# Side-chain changes in a minibinder against gpW

The target is the putative phage baseplate protein gpW, from bacteria.

Target sequence: MTRLSDSLHWQPALGSFGIVETIADIDQAIRVILRTPKGSDPHRPDFGSNIHLYLDYPIDQAVPHLVRETVEAIRLWEPRCELVKVTPSIEEAQITLRVQWKLADGVKRETEVRL

Starting minibinder sequence: MSKEEKERMYKILDKIEDEFYKGMLAVEIEIADTGINPKKRMKKLRKAEKKFEKVMEKLKKEVDQ

Predicted complex (target, then binder):
Amino acid sequence: MTRLSDSLHWQPALGSFGIVETIADIDQAIRVILRTPKGSDPHRPDFGSNIHLYLDYPIDQAVPHLVRETVEAIRLWEPRCELVKVTPSIEEAQITLRVQWKLADGVKRETEVRL
Amino acid sequence: MSKEEKERMYKILDKIEDEFYKGMLAVEIEIADTGINPKKRMKKLRKAEKKFEKVMEKLKKEVDQ
Repeated sequence: MTRLSDSLHWQPALGSFGIVETIADIDQAIRVILRTPKGSDPHRPDFGSNIHLYLDYPIDQAVPHLVRETVEAIRLWEPRCELVKVTPSIEEAQITLRVQWKLADGVKRETEVRL
Repeated sequence: MSKEEKERMYKILDKIEDEFYKGMLAVEIEIADTGINPKKRMKKLRKAEKKFEKVMEKLKKEVDQ
């Protein structure tokens, strides 16, 4: 029978791996949240973002809306991270969101989401 | 400057940057929510951001001396 203390011992040894997995999980979660239109998942009708409503706007007009929708969706669905900066951009008609975020460690990380 | 003093100064500068970008997010959200002169207000915000980043770059260089 595996004792609980043996499981907890294993967890501290994976602390540095745990942070790497957490970063990867948050990176993937941000991508999923921002790419999932709110209402498109029947199992989770509130999940996602309203970013898709602004993809046909000229980029100069879209930017504040893209920032608001990103901030609202991430704060609701991925509260483990603190948002630092959201930078929408366009390249060859492709809109990209660069999302800077951090954990309690203060280290700034970036997730790039192609829309 | 000593190594410890440089580290303290970098922590202060990081905090200043954090507060600035927090304020930028709040202003961008307000522009989206109100819809009042969004082009003009975003242009002013981008100008303020450029000035801030220029000042921060200069300060970081001075800490490194």

All structures and binding effects described here are computed, not measured.

## The middle of helix 1 and the end of helix 2

The first variant carries Ile29Tyr, in helix 1 of the binder, where isoleucine rests against the target's Arg68 and Val71. Here the change sharply lowers predicted binding, and the starting design is retained. With tyrosine, the binder cannot be placed reliably on the target. The ring is probably too bulky for the space that isoleucine fills.

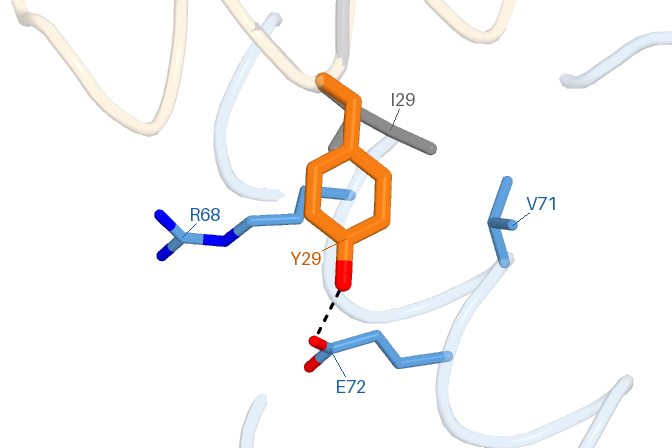
Ile29Tyr beside target Arg68, Val71 and Glu72, with the old side chain gray, the new one orange and target residues blue. Throughout, dashed lines are the polar contacts of just the one model drawn; a bond that most other predictions lack is treated as absent in the text.

Leu25Val shortens a helix 1 side chain that touches the target's Val71, Leu83 and Val86. Predicted binding by this variant surpasses that of the starting design, making it the best design so far. Valine only grazes target Val67, Val71 and Val84 through Val86, while binder Lys22 now lies against target Glu82, near the like-charged Lys102. The smaller side chain may let the helix settle differently.

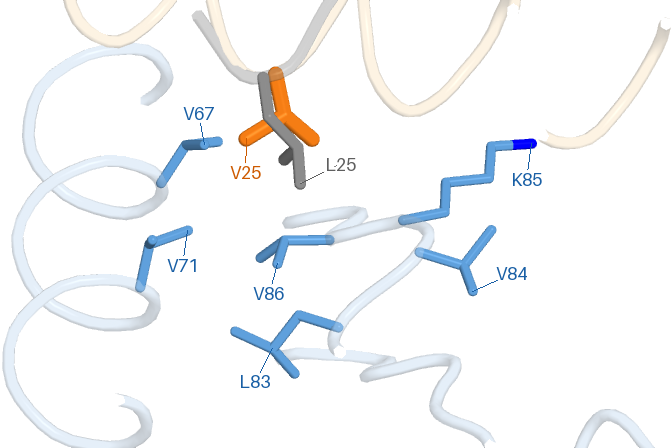
Leu25Val among target Val67, Val71, Leu83, Val84, Lys85 and Val86.

Lys60Arg alters a residue late in the binder's helix 2 that has no lasting target contact. The variant should bind about as well as the best design so far, and is not kept. Arginine also finds no partner, and a salt bridge from binder Asp14 to target Lys108 disappears without evident cost.

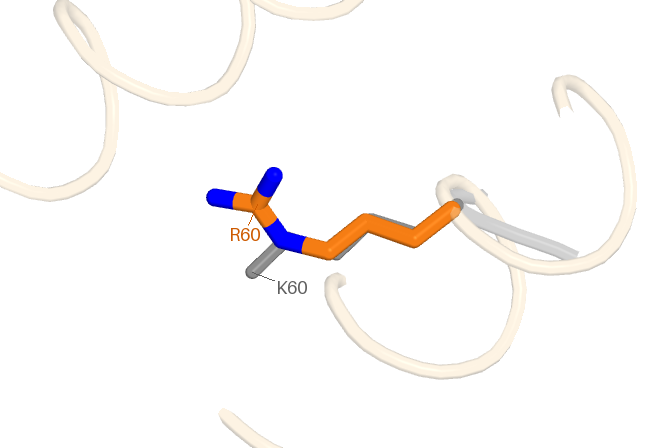
Lys60Arg, with no target residue near enough to draw.

## The contact face of helix 1

Lys22Glu reverses the charge of the binder lysine that forms a salt bridge with target Glu82 and lies near target Lys102. Predicted binding worsens, so lysine stays. Glutamate merely brushes target Val84. Losing the bridge apparently outweighs any relief from repulsion by Lys102.

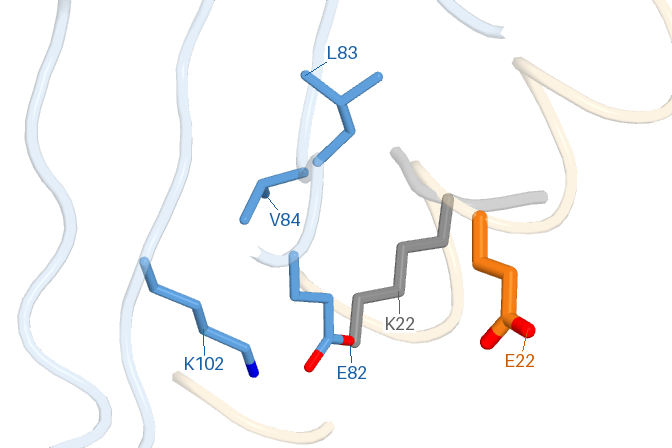
Lys22Glu near target Glu82, Leu83, Val84 and Lys102.

Tyr21Asp replaces a binder ring that lies against target Lys85. The change seems to hurt modelled binding badly and is dropped. Aspartate still touches Lys85 and even forms a salt bridge with it, but binder Lys22 loses its close fit against target Glu82. A new charge pair seems a poor substitute for the ring's broad surface.

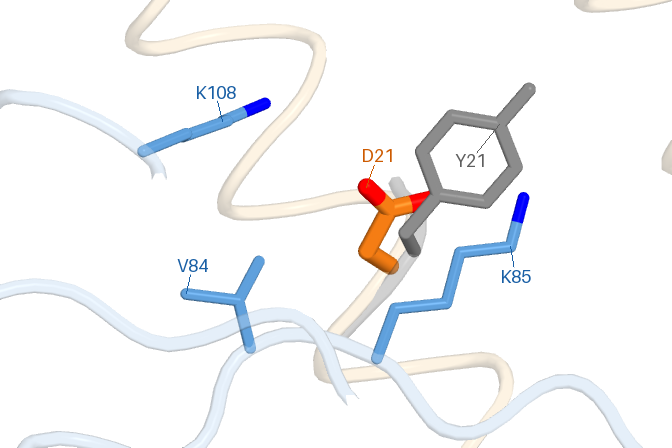
Tyr21Asp with target Val84, Lys85 and Lys108.

Ile29Met puts an unbranched hydrophobic side chain where the binder's isoleucine meets target Arg68 and Val71. Here predicted binding falls steeply, and isoleucine remains. No dependable bound arrangement emerges. Hydrophobicity alone appears insufficient, and isoleucine's compact, branched shape probably matters.

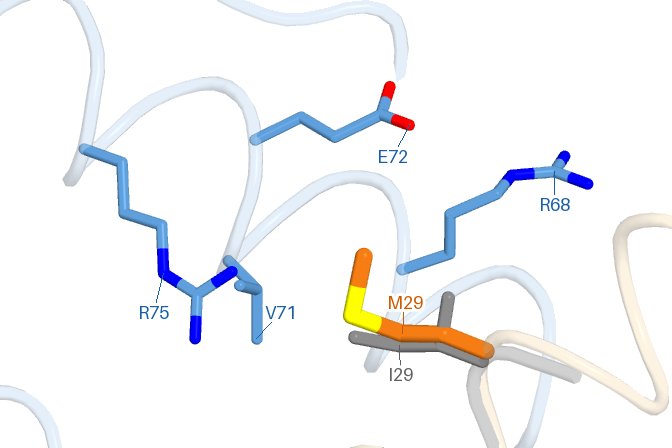
Ile29Met with target Arg68, Val71, Glu72 and Arg75.

Tyr21Val exchanges the binder ring on target Lys85 for a small nonpolar group. Computed binding trails that of the best design so far by a wide margin, and the variant is set aside. Its position on the target is uncertain. Valine presumably cannot cover the surface that tyrosine does.

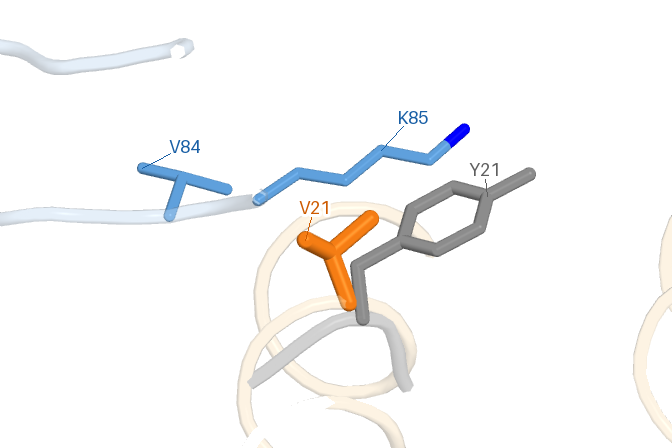
Tyr21Val overlaid on the earlier design's pose, with target Val84 and Lys85.

## Around the target's Pro64

Ala32Asp changes a helix 1 residue that nestles against target Pro64, His65 and Arg68, with a backbone hydrogen bond to Arg68. The variant is expected to bind far less avidly than the best design so far, and is discarded. The complex cannot be modelled with confidence. Although Arg68 offers a positive charge nearby, the site probably lacks room for a carboxylate, which is also costly to bury.

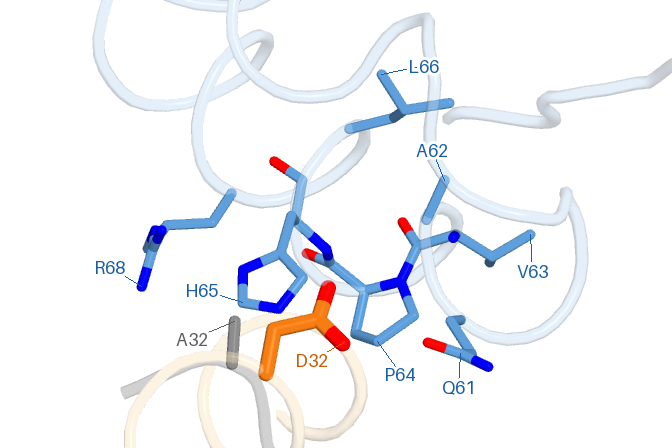
Ala32Asp overlaid on the earlier design's pose, with target residues including Pro64, His65 and Arg68.

Pro38Ile lies at the beginning of the binder's helix 2, where proline makes no consistent target contact. Predicted binding improves, and the change joins Leu25Val in the best design so far. Isoleucine reaches target Pro64, likely extending the hydrophobic contact around that ring.

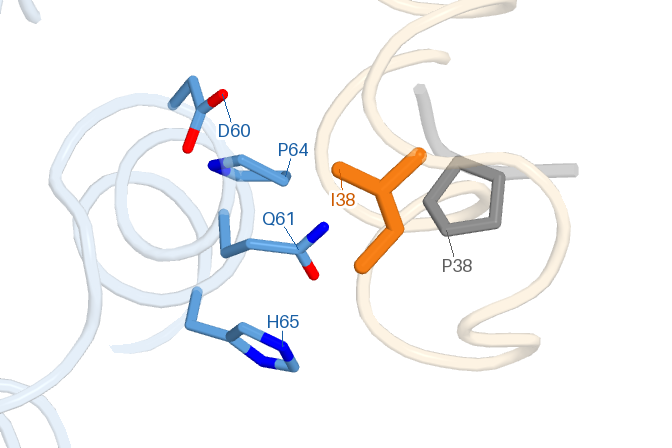
Pro38Ile near target Asp60, Gln61, Pro64 and His65.

Ala32Tyr places an aromatic ring where the binder's alanine meets target Pro64, His65 and Arg68. It appears very damaging to predicted binding and is not adopted. No convincing placement of the binder is found. Since a neutral ring fares as poorly as an acid, limited space is the simplest explanation.

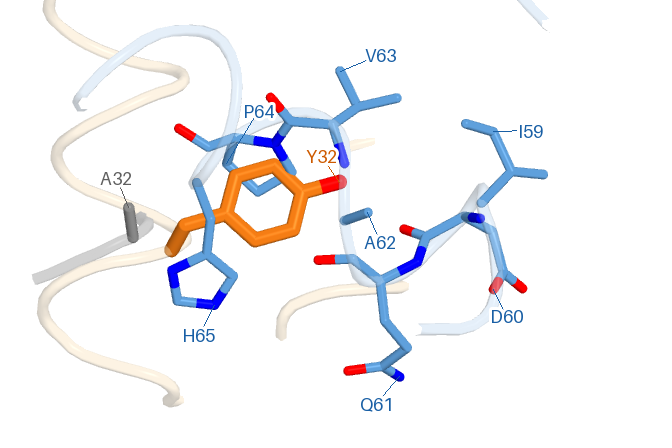
Ala32Tyr overlaid on the earlier design's pose, with target Ile59 through His65.

Glu28Gln removes the charge from a helix 1 side chain lying against target Val67. Here the change raises predicted binding and is carried forward. Glutamine keeps that contact and adds one with target Pro64. A neutral amide is plausibly easier than a carboxylate to accommodate on this nonpolar patch.

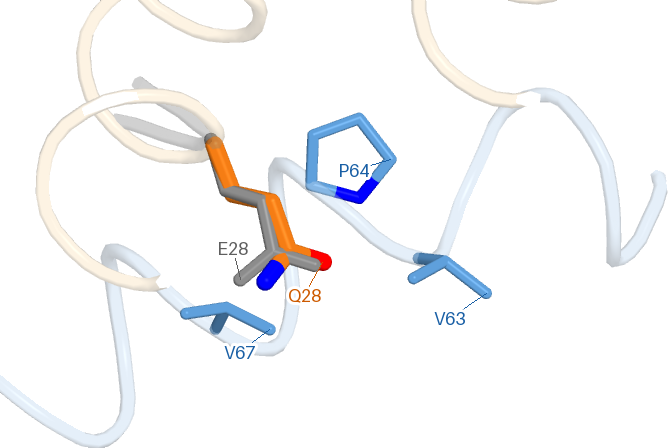
Glu28Gln with target Val63, Pro64 and Val67.

Lys39His alters a helix 2 residue that leans on target Asp60. Modelled binding resembles that of the best design so far, which keeps its lysine. Histidine only skims target Asp60 and Gln61, while binder Val25 gains contact with target Val67. Either the lysine contributes little or the two shifts offset each other.

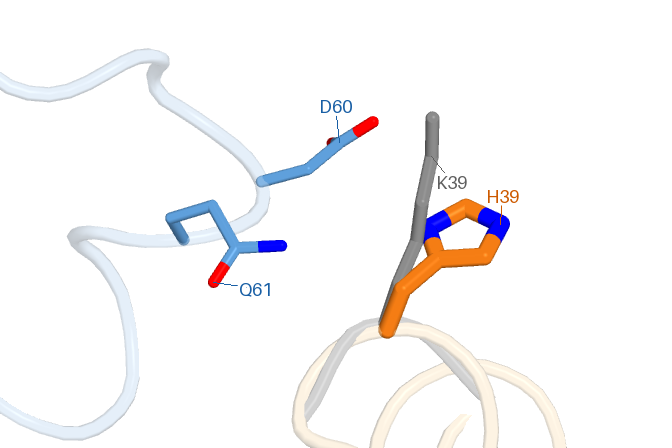
Lys39His beside target Asp60 and Gln61.

## Charged and nonpolar sites along both helices

Asp18Lys reverses the charge of a helix 1 residue that touches target Val84 and forms salt bridges with target Lys102 and Lys108. The variant is predicted to bind much less avidly than the best design so far, so aspartate stays. Lysine pairs with target Glu82 instead, and binder Tyr21 and Lys22 lose contact with Val84. Binder Val25 gains contact with target Val71, and binder Glu53 bridges to target Lys85, but these additions apparently cannot replace an acid held between two lysines.

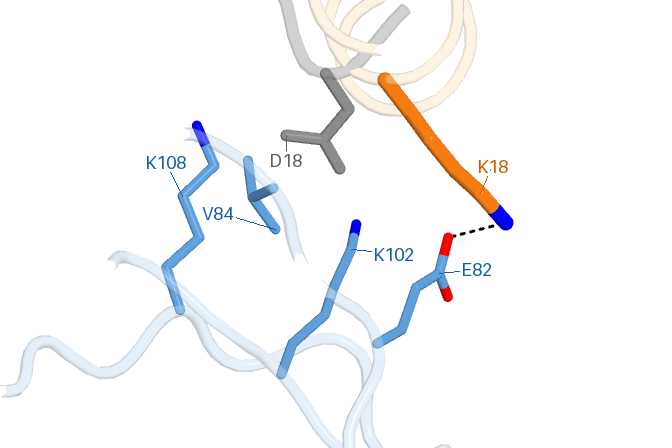
Asp18Lys with target Glu82, Val84, Lys102 and Lys108.

Ile29Lys introduces a positive charge where the binder meets target Arg68 and Val71. The computed verdict is much weaker binding, and the change is rejected. The bound structure is too uncertain to assign contacts. Lysine lacks isoleucine's branched shape, and its charge may also be repelled by Arg68.

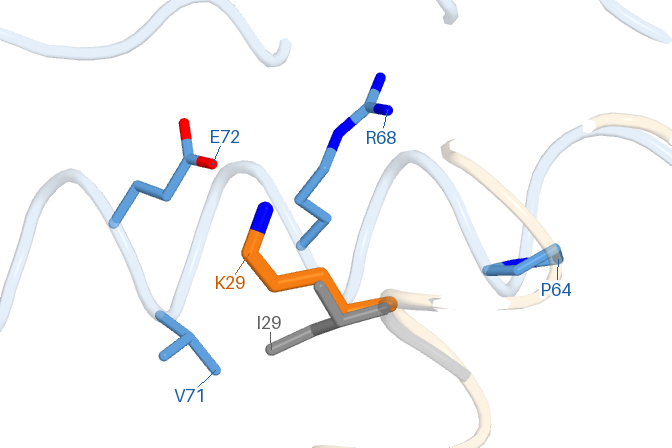
Ile29Lys overlaid on the earlier design's pose, with target Pro64, Arg68, Val71 and Glu72.

Arg46Lys exchanges basic residues in helix 2, where arginine makes only glancing contact with target Val63. The change seems not to matter for predicted binding and is left out. Lysine has no persistent partner, while binder Val25 gains contact with target Val67. Position 46 is probably too peripheral to contribute much.

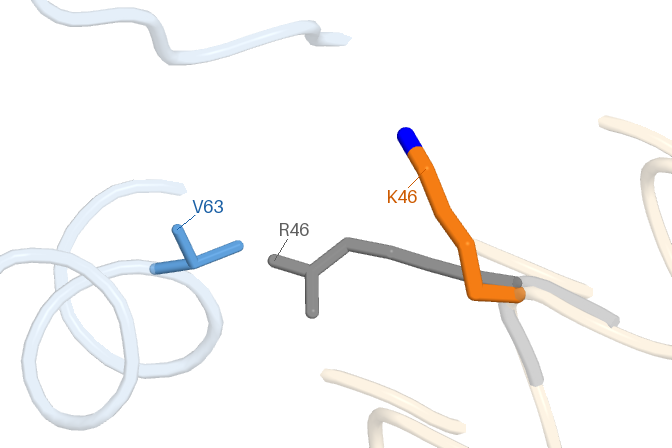
Arg46Lys near target Val63.

Met42Ala trims a helix 2 side chain that covers target Val63 and Pro64. Here the change lowers predicted binding, and methionine is retained. Alanine touches only Pro64. Binder Tyr21 and Lys22 also lose contact with target Val84, although binder Val25 gains contact with target Val67. Methionine's reach likely helps seat the whole binder.

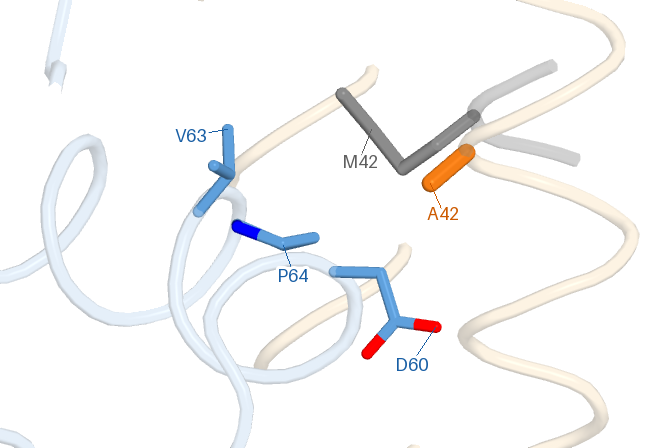
Met42Ala with target Asp60, Val63 and Pro64.

Tyr21Leu substitutes a large aliphatic side chain for the binder ring, which now rests on both Val84 and Lys85 of the target. Predicted binding falls far short of that of the best design so far, and tyrosine stays. No reliable complex is obtained. Taken with aspartate and valine, this suggests a need for tyrosine's flat ring or its hydroxyl, although these variants cannot separate the two.

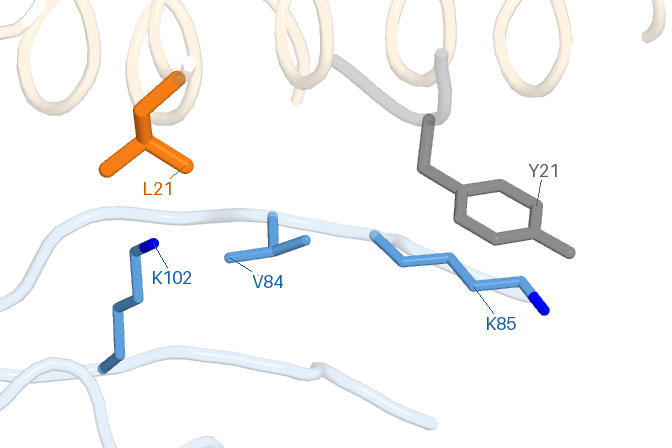
Tyr21Leu overlaid on the earlier design's pose, with target Val84, Lys85 and Lys102.

Asp18Pro replaces the binder acid that touches target Val84 and pairs with target Lys102 and Lys108. The variant is expected to bind far more weakly than the best design so far and is not kept. How it would sit on the target is unclear. Like lysine, proline cannot make the two salt bridges, and it may also distort helix 1.

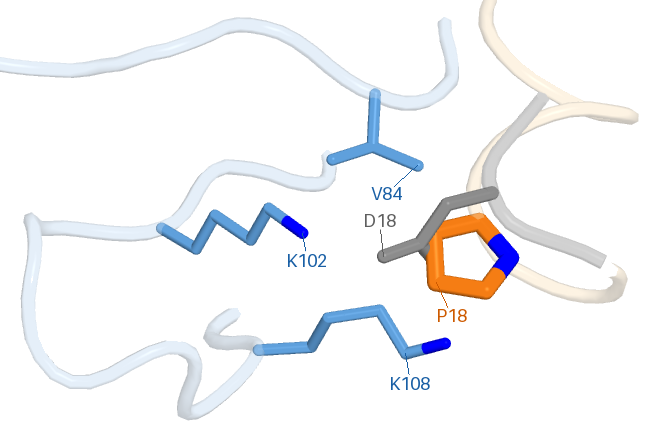
Asp18Pro overlaid on the earlier design's pose, with target Val84, Lys102 and Lys108.

Lys44Glu reverses a charge on helix 2, at a position without sustained target contact. Predicted binding holds steady, and the change is not carried forward. Glutamate likewise stays clear of the target, which probably explains the tolerance. Elsewhere, binder Val25 gains contact with target Val67, and binder Tyr21 loses contact with target Val84.

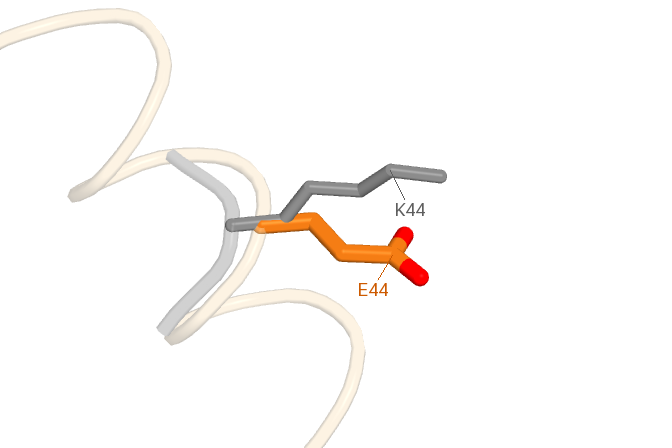
Lys44Glu, with no target residue close enough to show.

## The interface as a whole

The best design overall combines Leu25Val, Glu28Gln and Pro38Ile. It is predicted to bind far better than the starting design, and its interface is modelled with confidence.

Final sequence: MSKEEKERMYKILDKIEDEFYKGMVAVQIEIADTGINIKKRMKKLRKAEKKFEKVMEKLKKEVDQ

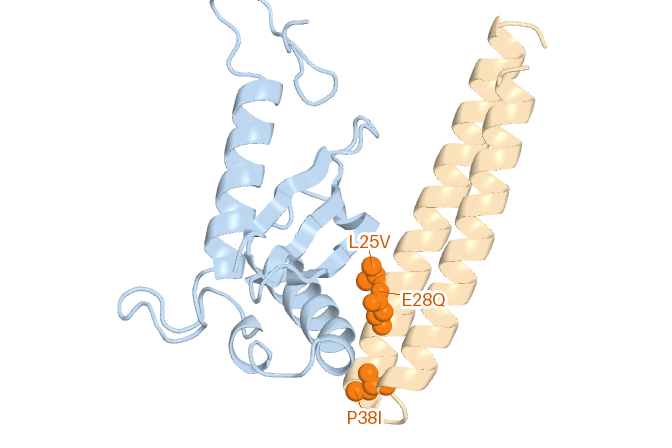
The final complex, with the target pale blue, the binder pale orange and side chains that differ from the start as orange spheres.

Against the target's strands and the nearby loop, the predictions favor matched charges beside an aromatic ring. Binder Asp18 pairs with target Lys102 and Lys108, binder Lys22 pairs with target Glu82, and binder Tyr21 covers target Val84 and Lys85. Binder Asp14 and Glu17 also bridge to target Lys108, and binder Asp33 to target Arg68, but no variant tests those three positions.

Against the target's helix, the predictions favor uncharged binder side chains of well-matched size: isoleucine at 29, alanine at 32, valine over leucine at 25, and glutamine over glutamate at 28. From helix 2, Ile38 and Met42 supply hydrophobic contact around target Pro64. Binder positions 39, 44, 46 and 60 tolerate the one change tried at each.

The predictions argue against reversing the charge at binder position 18 or 22, putting proline at 18, removing the ring at 21, reshaping Ile29, enlarging Ala32 or cutting Met42 back to alanine.